# Tuning a nanobody against a polymerase beta nucleotidyltransferase domain

The surface this nanobody covers spans helices, a strand and adjoining loops, mixing aromatic side chains with charged ones. It belongs to a polymerase beta nucleotidyltransferase domain-containing protein from Roseobacteraceae. All structures and binding effects here are computed, and none has been measured.

Target: MTRFEVLLEQRRQLHLKAAMAAWQTIHAQLASKGIEHELFGSLAKGDFREHSDIDLMILGKLTWEERAMVRRIAEDTASNAQVALDLFFAEDFNEKKILALLEH

Starting nanobody: QVQLVESGGGLVQPGGSLRLSCAASRSISDDEWVGWYRQAPGKERESVASHRGDRPPEYADSVKGRFTISRDNAKNTVYLQMNSLKPEDTAVYYCTTEGFPKARISWGQGTQVTVSS

Computed backbone of the complex, before any changes:
């Protein structure tokens, strides 16, 4: 393994650690408020890379105030960890589209 | 990324009316939420009104019956009609959209509404 490849792997592992910690914080806070959610994408599959996003699906039907609370929790946590976040609300999609998103 | 520009704010006496406009840099789909937030000095930003597609608009209890959100998709514009204004309505009002399929919120720069004698 070249020096360059070693440095890239170190950065990937640091980013993965930050993303997992942010996810764990988001998960705990959403769970404490009874907000159903599901992690998907590269972090869930184990192929997370340096520039990968946390992909989070929010389940159930929410008021706009509840959506705002979820966004604050998830986006602030990810921003503080310097990890990108893609947020999806299942109520905005039909079932076929939800299944397609979750497989990625 | 959508850019949002609010207008129509100003100084108005209690009991008066204002209509805020929010021009978007692109068309806003019926699948996208549109909304208005406000922030008074020393207070947290609060949701005022929101709307998506054919769903009924949602309003904060403090503005129900007085404020009406609407949109004109042909003009890429969101409106907030504010009637029976009270001093407590004094705030900076922000237009928002929430994107689709990724739920990213976009904010305008805000427009000042001042309700005072």
């Amino acid at each position: 393994m070249t020096r360059f490849e070693v440095l890239l792997e170190q950065r990937r592992q640091l980013h993965l650690k930050a993303a997992m910690a942010a996810w764990q914080t988001i998960h705990a806070q959403l769970a404490s408020k009874g907000i159903e959610h599901e992690l998907f994408g590269s972090l869930a599959k184990g192929d997370f890379r340096e520039h990968s996003d946390i992909d989070l699906m929010i389940l159930g039907k929410l008021t706009w105030e509840e959506r705002a609370m979820v966004r604050r929790i998830a986006e602030d946590t990810a921003s503080n960890a310097q990890v990108a976040l893609d947020l999806f609300f299942a109520e905005d999609f039909n079932e076929k589209k939800i299944l397609a998103l979750l497989e990625h | 990324q959508v850019q949002l520009v609010e207008s129509g704010g100003g100084l108005v006496q209690p009991g008066g009316s204002l209509r805020l406009s929010c021009a978007a840099s692109r068309s806003i789909s019926d699948d996208e939420w549109v909304g208005w937030y406000r922030q008074a000095p020393g207070k947290e930003r609060e949701s005022v009104a929101s709307h998506r597609g054919d769903r009924p608009p949602e309003y904060a209890d403090s503005v129900k019956g007085r404020f009406t959100i609407s949109r004109d998709n042909a003009k890429n514009t969101v409106y907030l009609q504010m009637n029976s204004l009270k001093p407590e309505d004094t705030a900076v009002y922000y237009c928002t959209t929430e994107g689709f399929p990724k739920a990213r919120i976009s904010w305008g720069q805000g427009t000042q509404v001042t309700v005072s004698s």

Residues are numbered sequentially along each chain, without an antibody numbering scheme. Every mutation is in the binder, and each mutant is compared with the incumbent, the best design so far.

## W33→F and R104→Y

What do a smaller ring in CDR1 and a new ring in CDR3 do?

Result: Predicted binding is far weaker. Binder W33 lay against target W64 and R67, while R104 had no lasting contact. The mutant has no reliable pose, so lost tryptophan packing is only a suspect.

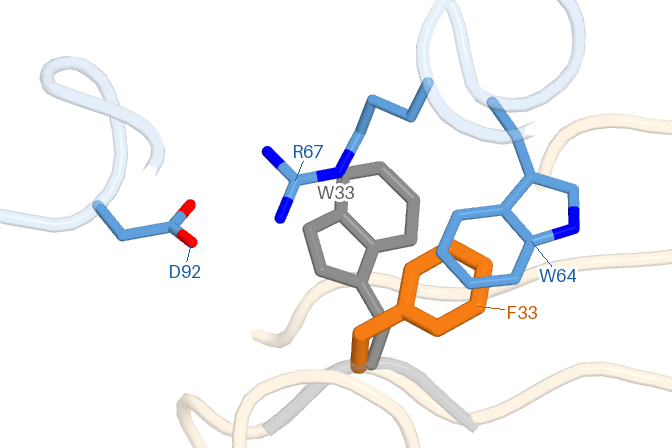
W33→F overlaid on the incumbent's pose near target W64, R67 and D92, with the old side chain gray, the new one orange and target residues blue. Here and below, any dashes link polar atoms that lie close in one sampled model; the text counts only contacts that most of the models share.

## R52→K and A103→G

How does lysine in CDR2 fare alongside glycine in CDR3?

Result: The pair is predicted to impair binding severely, leaving no dependable pose. Binder R52 hydrogen-bonded to the backbone of target D92. Binder A103 touched target F89 and paired backbones with L87, an arrangement that flexible glycine may loosen.

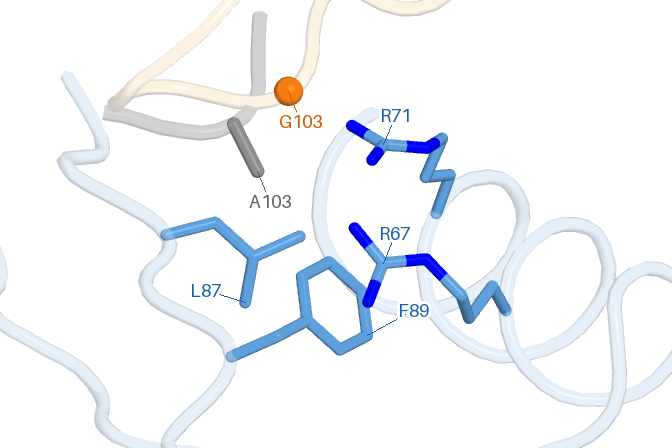
A103→G beside target R67, R71, L87 and F89.

## R52→M and F100→L

What about aliphatic side chains in both CDR2 and CDR3?

Result: This mutant comes out far behind in the prediction, with an uncertain placement. Methionine cannot make R52's side-chain hydrogen bond, and leucine lacks the flat ring that binder F100 rested on target D92 and F93. Either could matter.

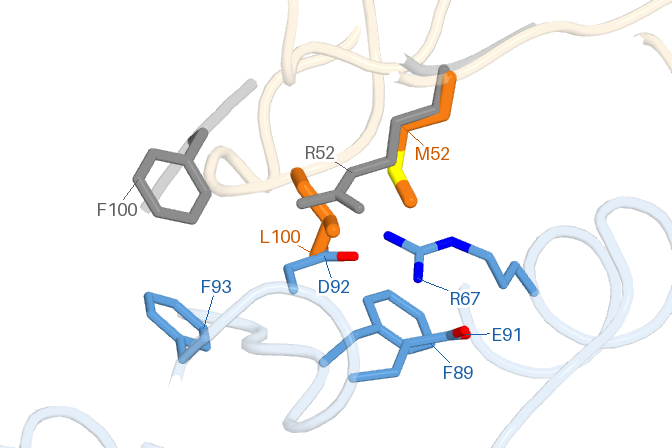
F100→L and R52→M overlaid on the incumbent's pose near target R67, F89, E91, D92 and F93.

## S50→A and K102→V

What follows from making a CDR2 and a CDR3 position nonpolar?

Result: Predicted binding is stronger, and both mutations carry forward. Binder A50 touches target W64, as serine did. V102 still lies against target D86 and F88 but gives up lysine's salt bridge to D86.

Elsewhere, binder E58 and E98 gain packing, while Y37, R52 and R55 lose hydrogen bonds. Nonpolar groups may suit these spots beside aromatic rings, though neither mutation can be credited alone.

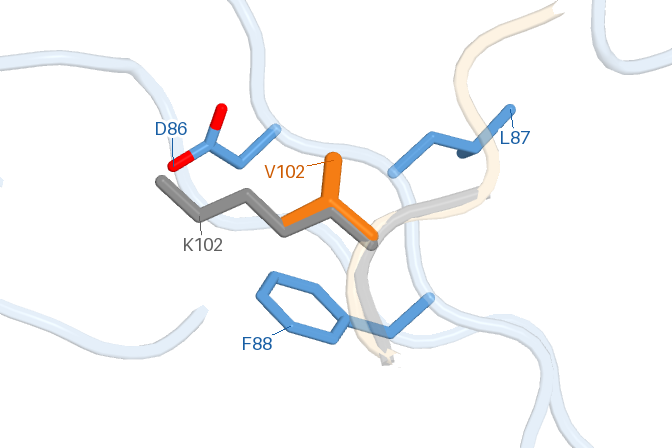
K102→V beside target D86, L87 and F88.

## D31→N and I105→M

How do a neutral amide in CDR1 and a longer side chain in CDR3 perform?

Result: The modelled interaction gets stronger, making this the incumbent. Binder M105 keeps isoleucine's contact with target R71 and also reaches W64. N31 grazes target D92, where aspartate had no stable contact. Extra packing, less negative charge near D92, or both may help.

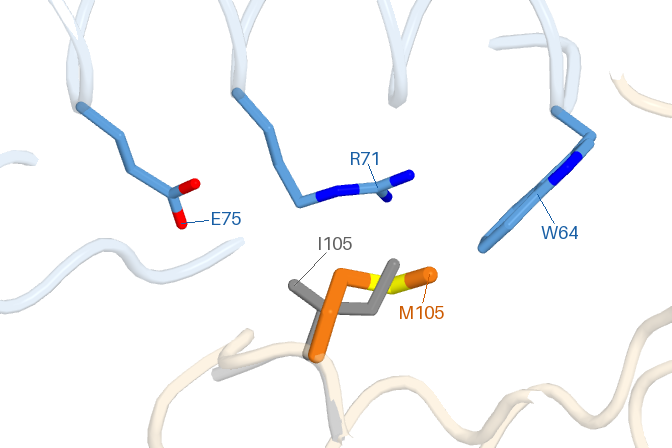
I105→M beside target W64, R71 and E75.

## A103→E and R104→S

What happens when adjacent CDR3 residues become glutamate and serine?

Result: The change is predicted to diminish binding sharply. Binder E103 only brushes target E75, losing alanine's backbone bond to L87 and contact with F89. In the incumbent, binder R104 forms a salt bridge with target D86, which serine cannot replace. Binder F100 and P101 also lose packing, suggesting a displaced loop.

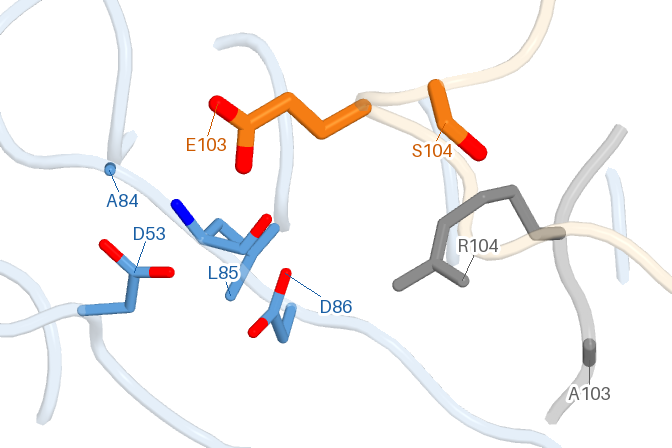
A103→E and R104→S near target D53, A84, L85 and D86, with the incumbent overlaid on the new pose.

## E58→N and E98→Q

Can amides stand in for glutamates in CDR2 and CDR3?

Result: Predicted binding is much weaker, and no convincing pose emerges. Binder E58 touched target T63 and W64 and hydrogen-bonded to the W64 backbone. Binder E98 formed salt bridges with target R67 and R71, which neutral glutamine cannot do. Both losses could contribute.

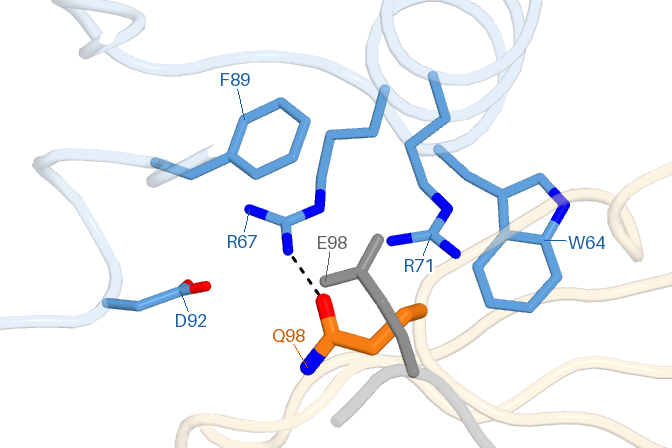
E98→Q among target W64, R67, R71, F89 and D92.

## P101→Y

What does trading CDR3's proline for tyrosine do?

Result: This single mutation is predicted to impair binding greatly. Proline sat against target F93, whereas tyrosine finds no lasting partner. Binder A103 also loses its hold on target L87 and F89, so proline's rigid ring probably helps shape the loop.

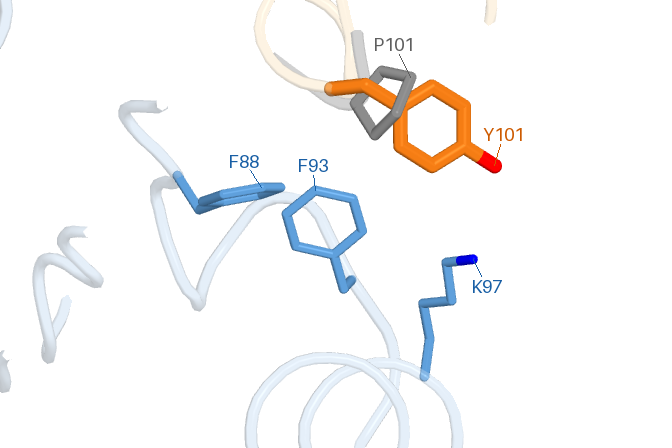
P101→Y near target F88, F93 and K97.

## E98→Q and F100→K

How does a more positive CDR3 fare?

Result: The modelled interaction gets far weaker, with no trustworthy pose. Lysine might seem a match for target D92, but it replaces the ring that touched both D92 and F93. Glutamine again removes the charge facing target R67 and R71.

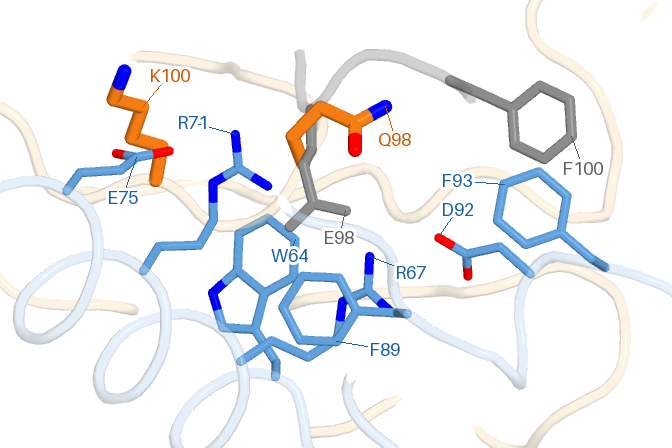
E98→Q and F100→K among target W64, R67, R71, E75, F89, D92 and F93.

## E98→D and M105→Q

What about a shorter acid and a polar replacement for methionine in CDR3?

Result: The mutant comes out behind in the prediction. Binder D98 keeps both salt bridges but loses glutamate's packing on target W64 and R71. Q105 touches target R71 but no longer W64. New hydrogen bonds from binder N31 and W33 apparently do not compensate.

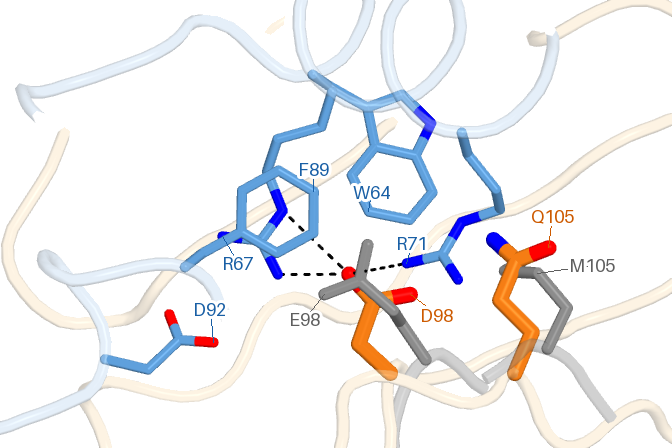
E98→D and M105→Q near target W64, R67, R71, F89 and D92.

## E98→D and R104→K

Can two CDR3 side chains change while keeping their charges?

Result: Predicted binding is weaker. Binder D98 again retains its salt bridges without the packing. K104 loses arginine's bridge to target D86 and only skims R71. Reach and shape seem to matter alongside charge.

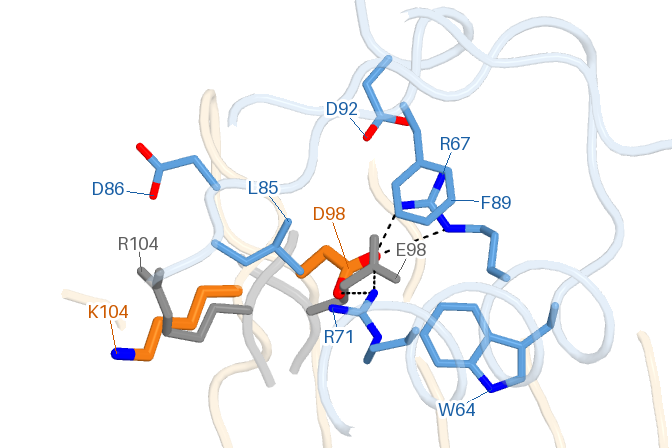
E98→D and R104→K near target W64, R67, R71, L85, D86, F89 and D92.

## R52→G

What does removing this CDR2 side chain altogether do?

Result: It is predicted to boost binding, and the mutant becomes the incumbent. Binder R52 had packing and a salt bridge with target D92, while glycine has no lasting contact. However, binder N31 now hydrogen-bonds to the D92 backbone, E98 reaches target F89, and binder R55 no longer sits near the like-charged target K61.

Removing bulk may let these neighbours settle. The earlier lysine and methionine mutants kept a long side chain here and also carried CDR3 mutations, so they do not show that arginine was needed.

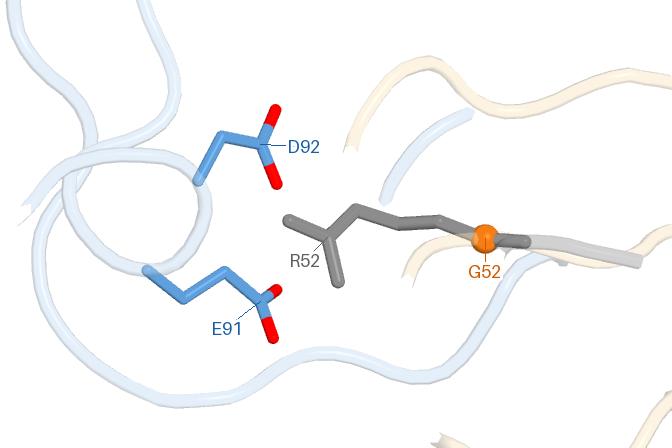
R52→G beside target E91 and D92.

## F100→Y and P101→K

How do an added hydroxyl and a flexible lysine affect CDR3?

Result: The pair falls far behind in the prediction and has no reliable pose. Both original residues touched target F93. Losing proline could be enough, given the P101→Y outcome, so tyrosine at 100 cannot be judged separately.

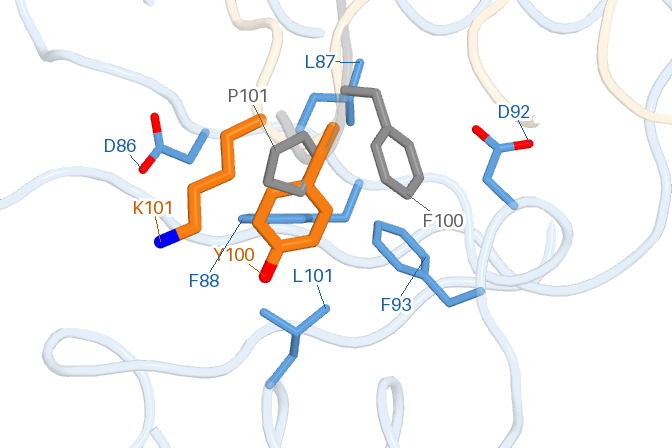
F100→Y and P101→K overlaid on the incumbent's pose near target D86, L87, F88, D92, F93 and L101.

## A50→S and E98→Y

What if serine returns to CDR2 while CDR3 gains a ring?

Result: Predicted binding is much weaker, and the placement is uncertain. Both serine and alanine at 50 have touched target W64 before. Tyrosine is the likelier cause, since it removes binder E98's salt bridges and adds bulk among target W64, R71 and F89.

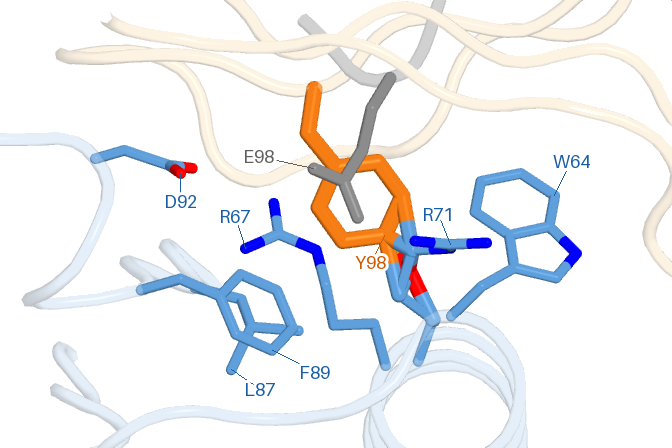
E98→Y among target W64, R67, R71, L87, F89 and D92.

## F100→G

What does glycine do in place of CDR3's phenylalanine?

Result: On its own, it is predicted to diminish binding drastically, with no dependable pose. The ring that covered target D92 and F93 is gone, and the loop is probably floppier too.

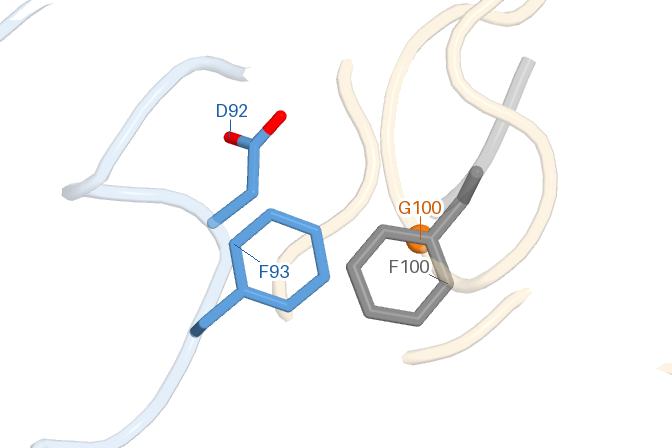
F100→G beside target D92 and F93.

## E58→S and A103→K

How does a shorter CDR2 side chain combine with a longer one in CDR3?

Result: The modelled interaction gets far weaker, and the pose is unresolved. Serine may fall short of target T63 and W64. Lysine may crowd the spot where binder A103 nestled against target L87 and F89.

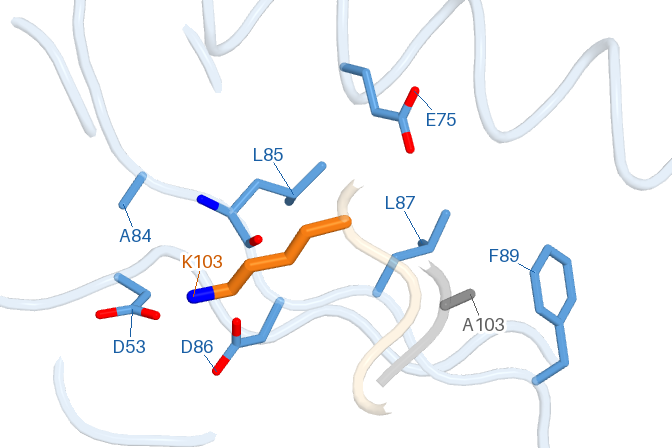
A103→K overlaid on the incumbent's pose near target D53, E75, A84, L85, D86, L87 and F89.

## The final design and what the target wants

The best design carries D31→N, S50→A, R52→G, K102→V and I105→M. It comes out far ahead of the start in the prediction, with a confidently modelled interface.

Final nanobody: QVQLVESGGGLVQPGGSLRLSCAASRSISDNEWVGWYRQAPGKERESVAAHGGDRPPEYADSVKGRFTISRDNAKNTVYLQMNSLKPEDTAVYYCTTEGFPVARMSWGQGTQVTVSS

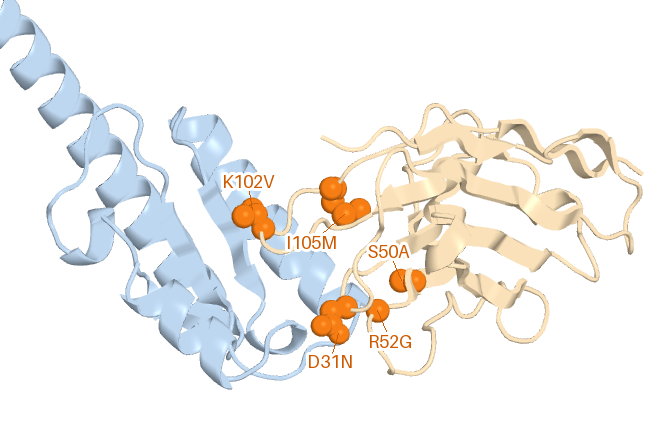
The final complex, with the target pale blue, the binder pale orange and side chains that differ from the start as orange spheres.

The predictions favor surrounding target W64 with binder W33, Y37, A50, E58 and M105, with hydrogen bonds from Y37, S47 and E58. Facing target R67 and R71, they favor glutamate at 98, which offers both charge and packing. Every mutant replacing it falls behind, though each has a second mutation.

Along the target strand, they favor nonpolar V102 beside F88, small A103 pairing backbones with L87, and R104 bridging to D86. Around target E91 to F93, they favor binder F100 and P101 for packing, N31 for a hydrogen bond, R55 for a salt bridge, and no side chain at 52.

The clearest changes to avoid are stripping the ring from binder F100 and replacing P101 with tyrosine. Paired mutations also argue against neutralizing E98, putting a long charged residue at 103, or shortening R104.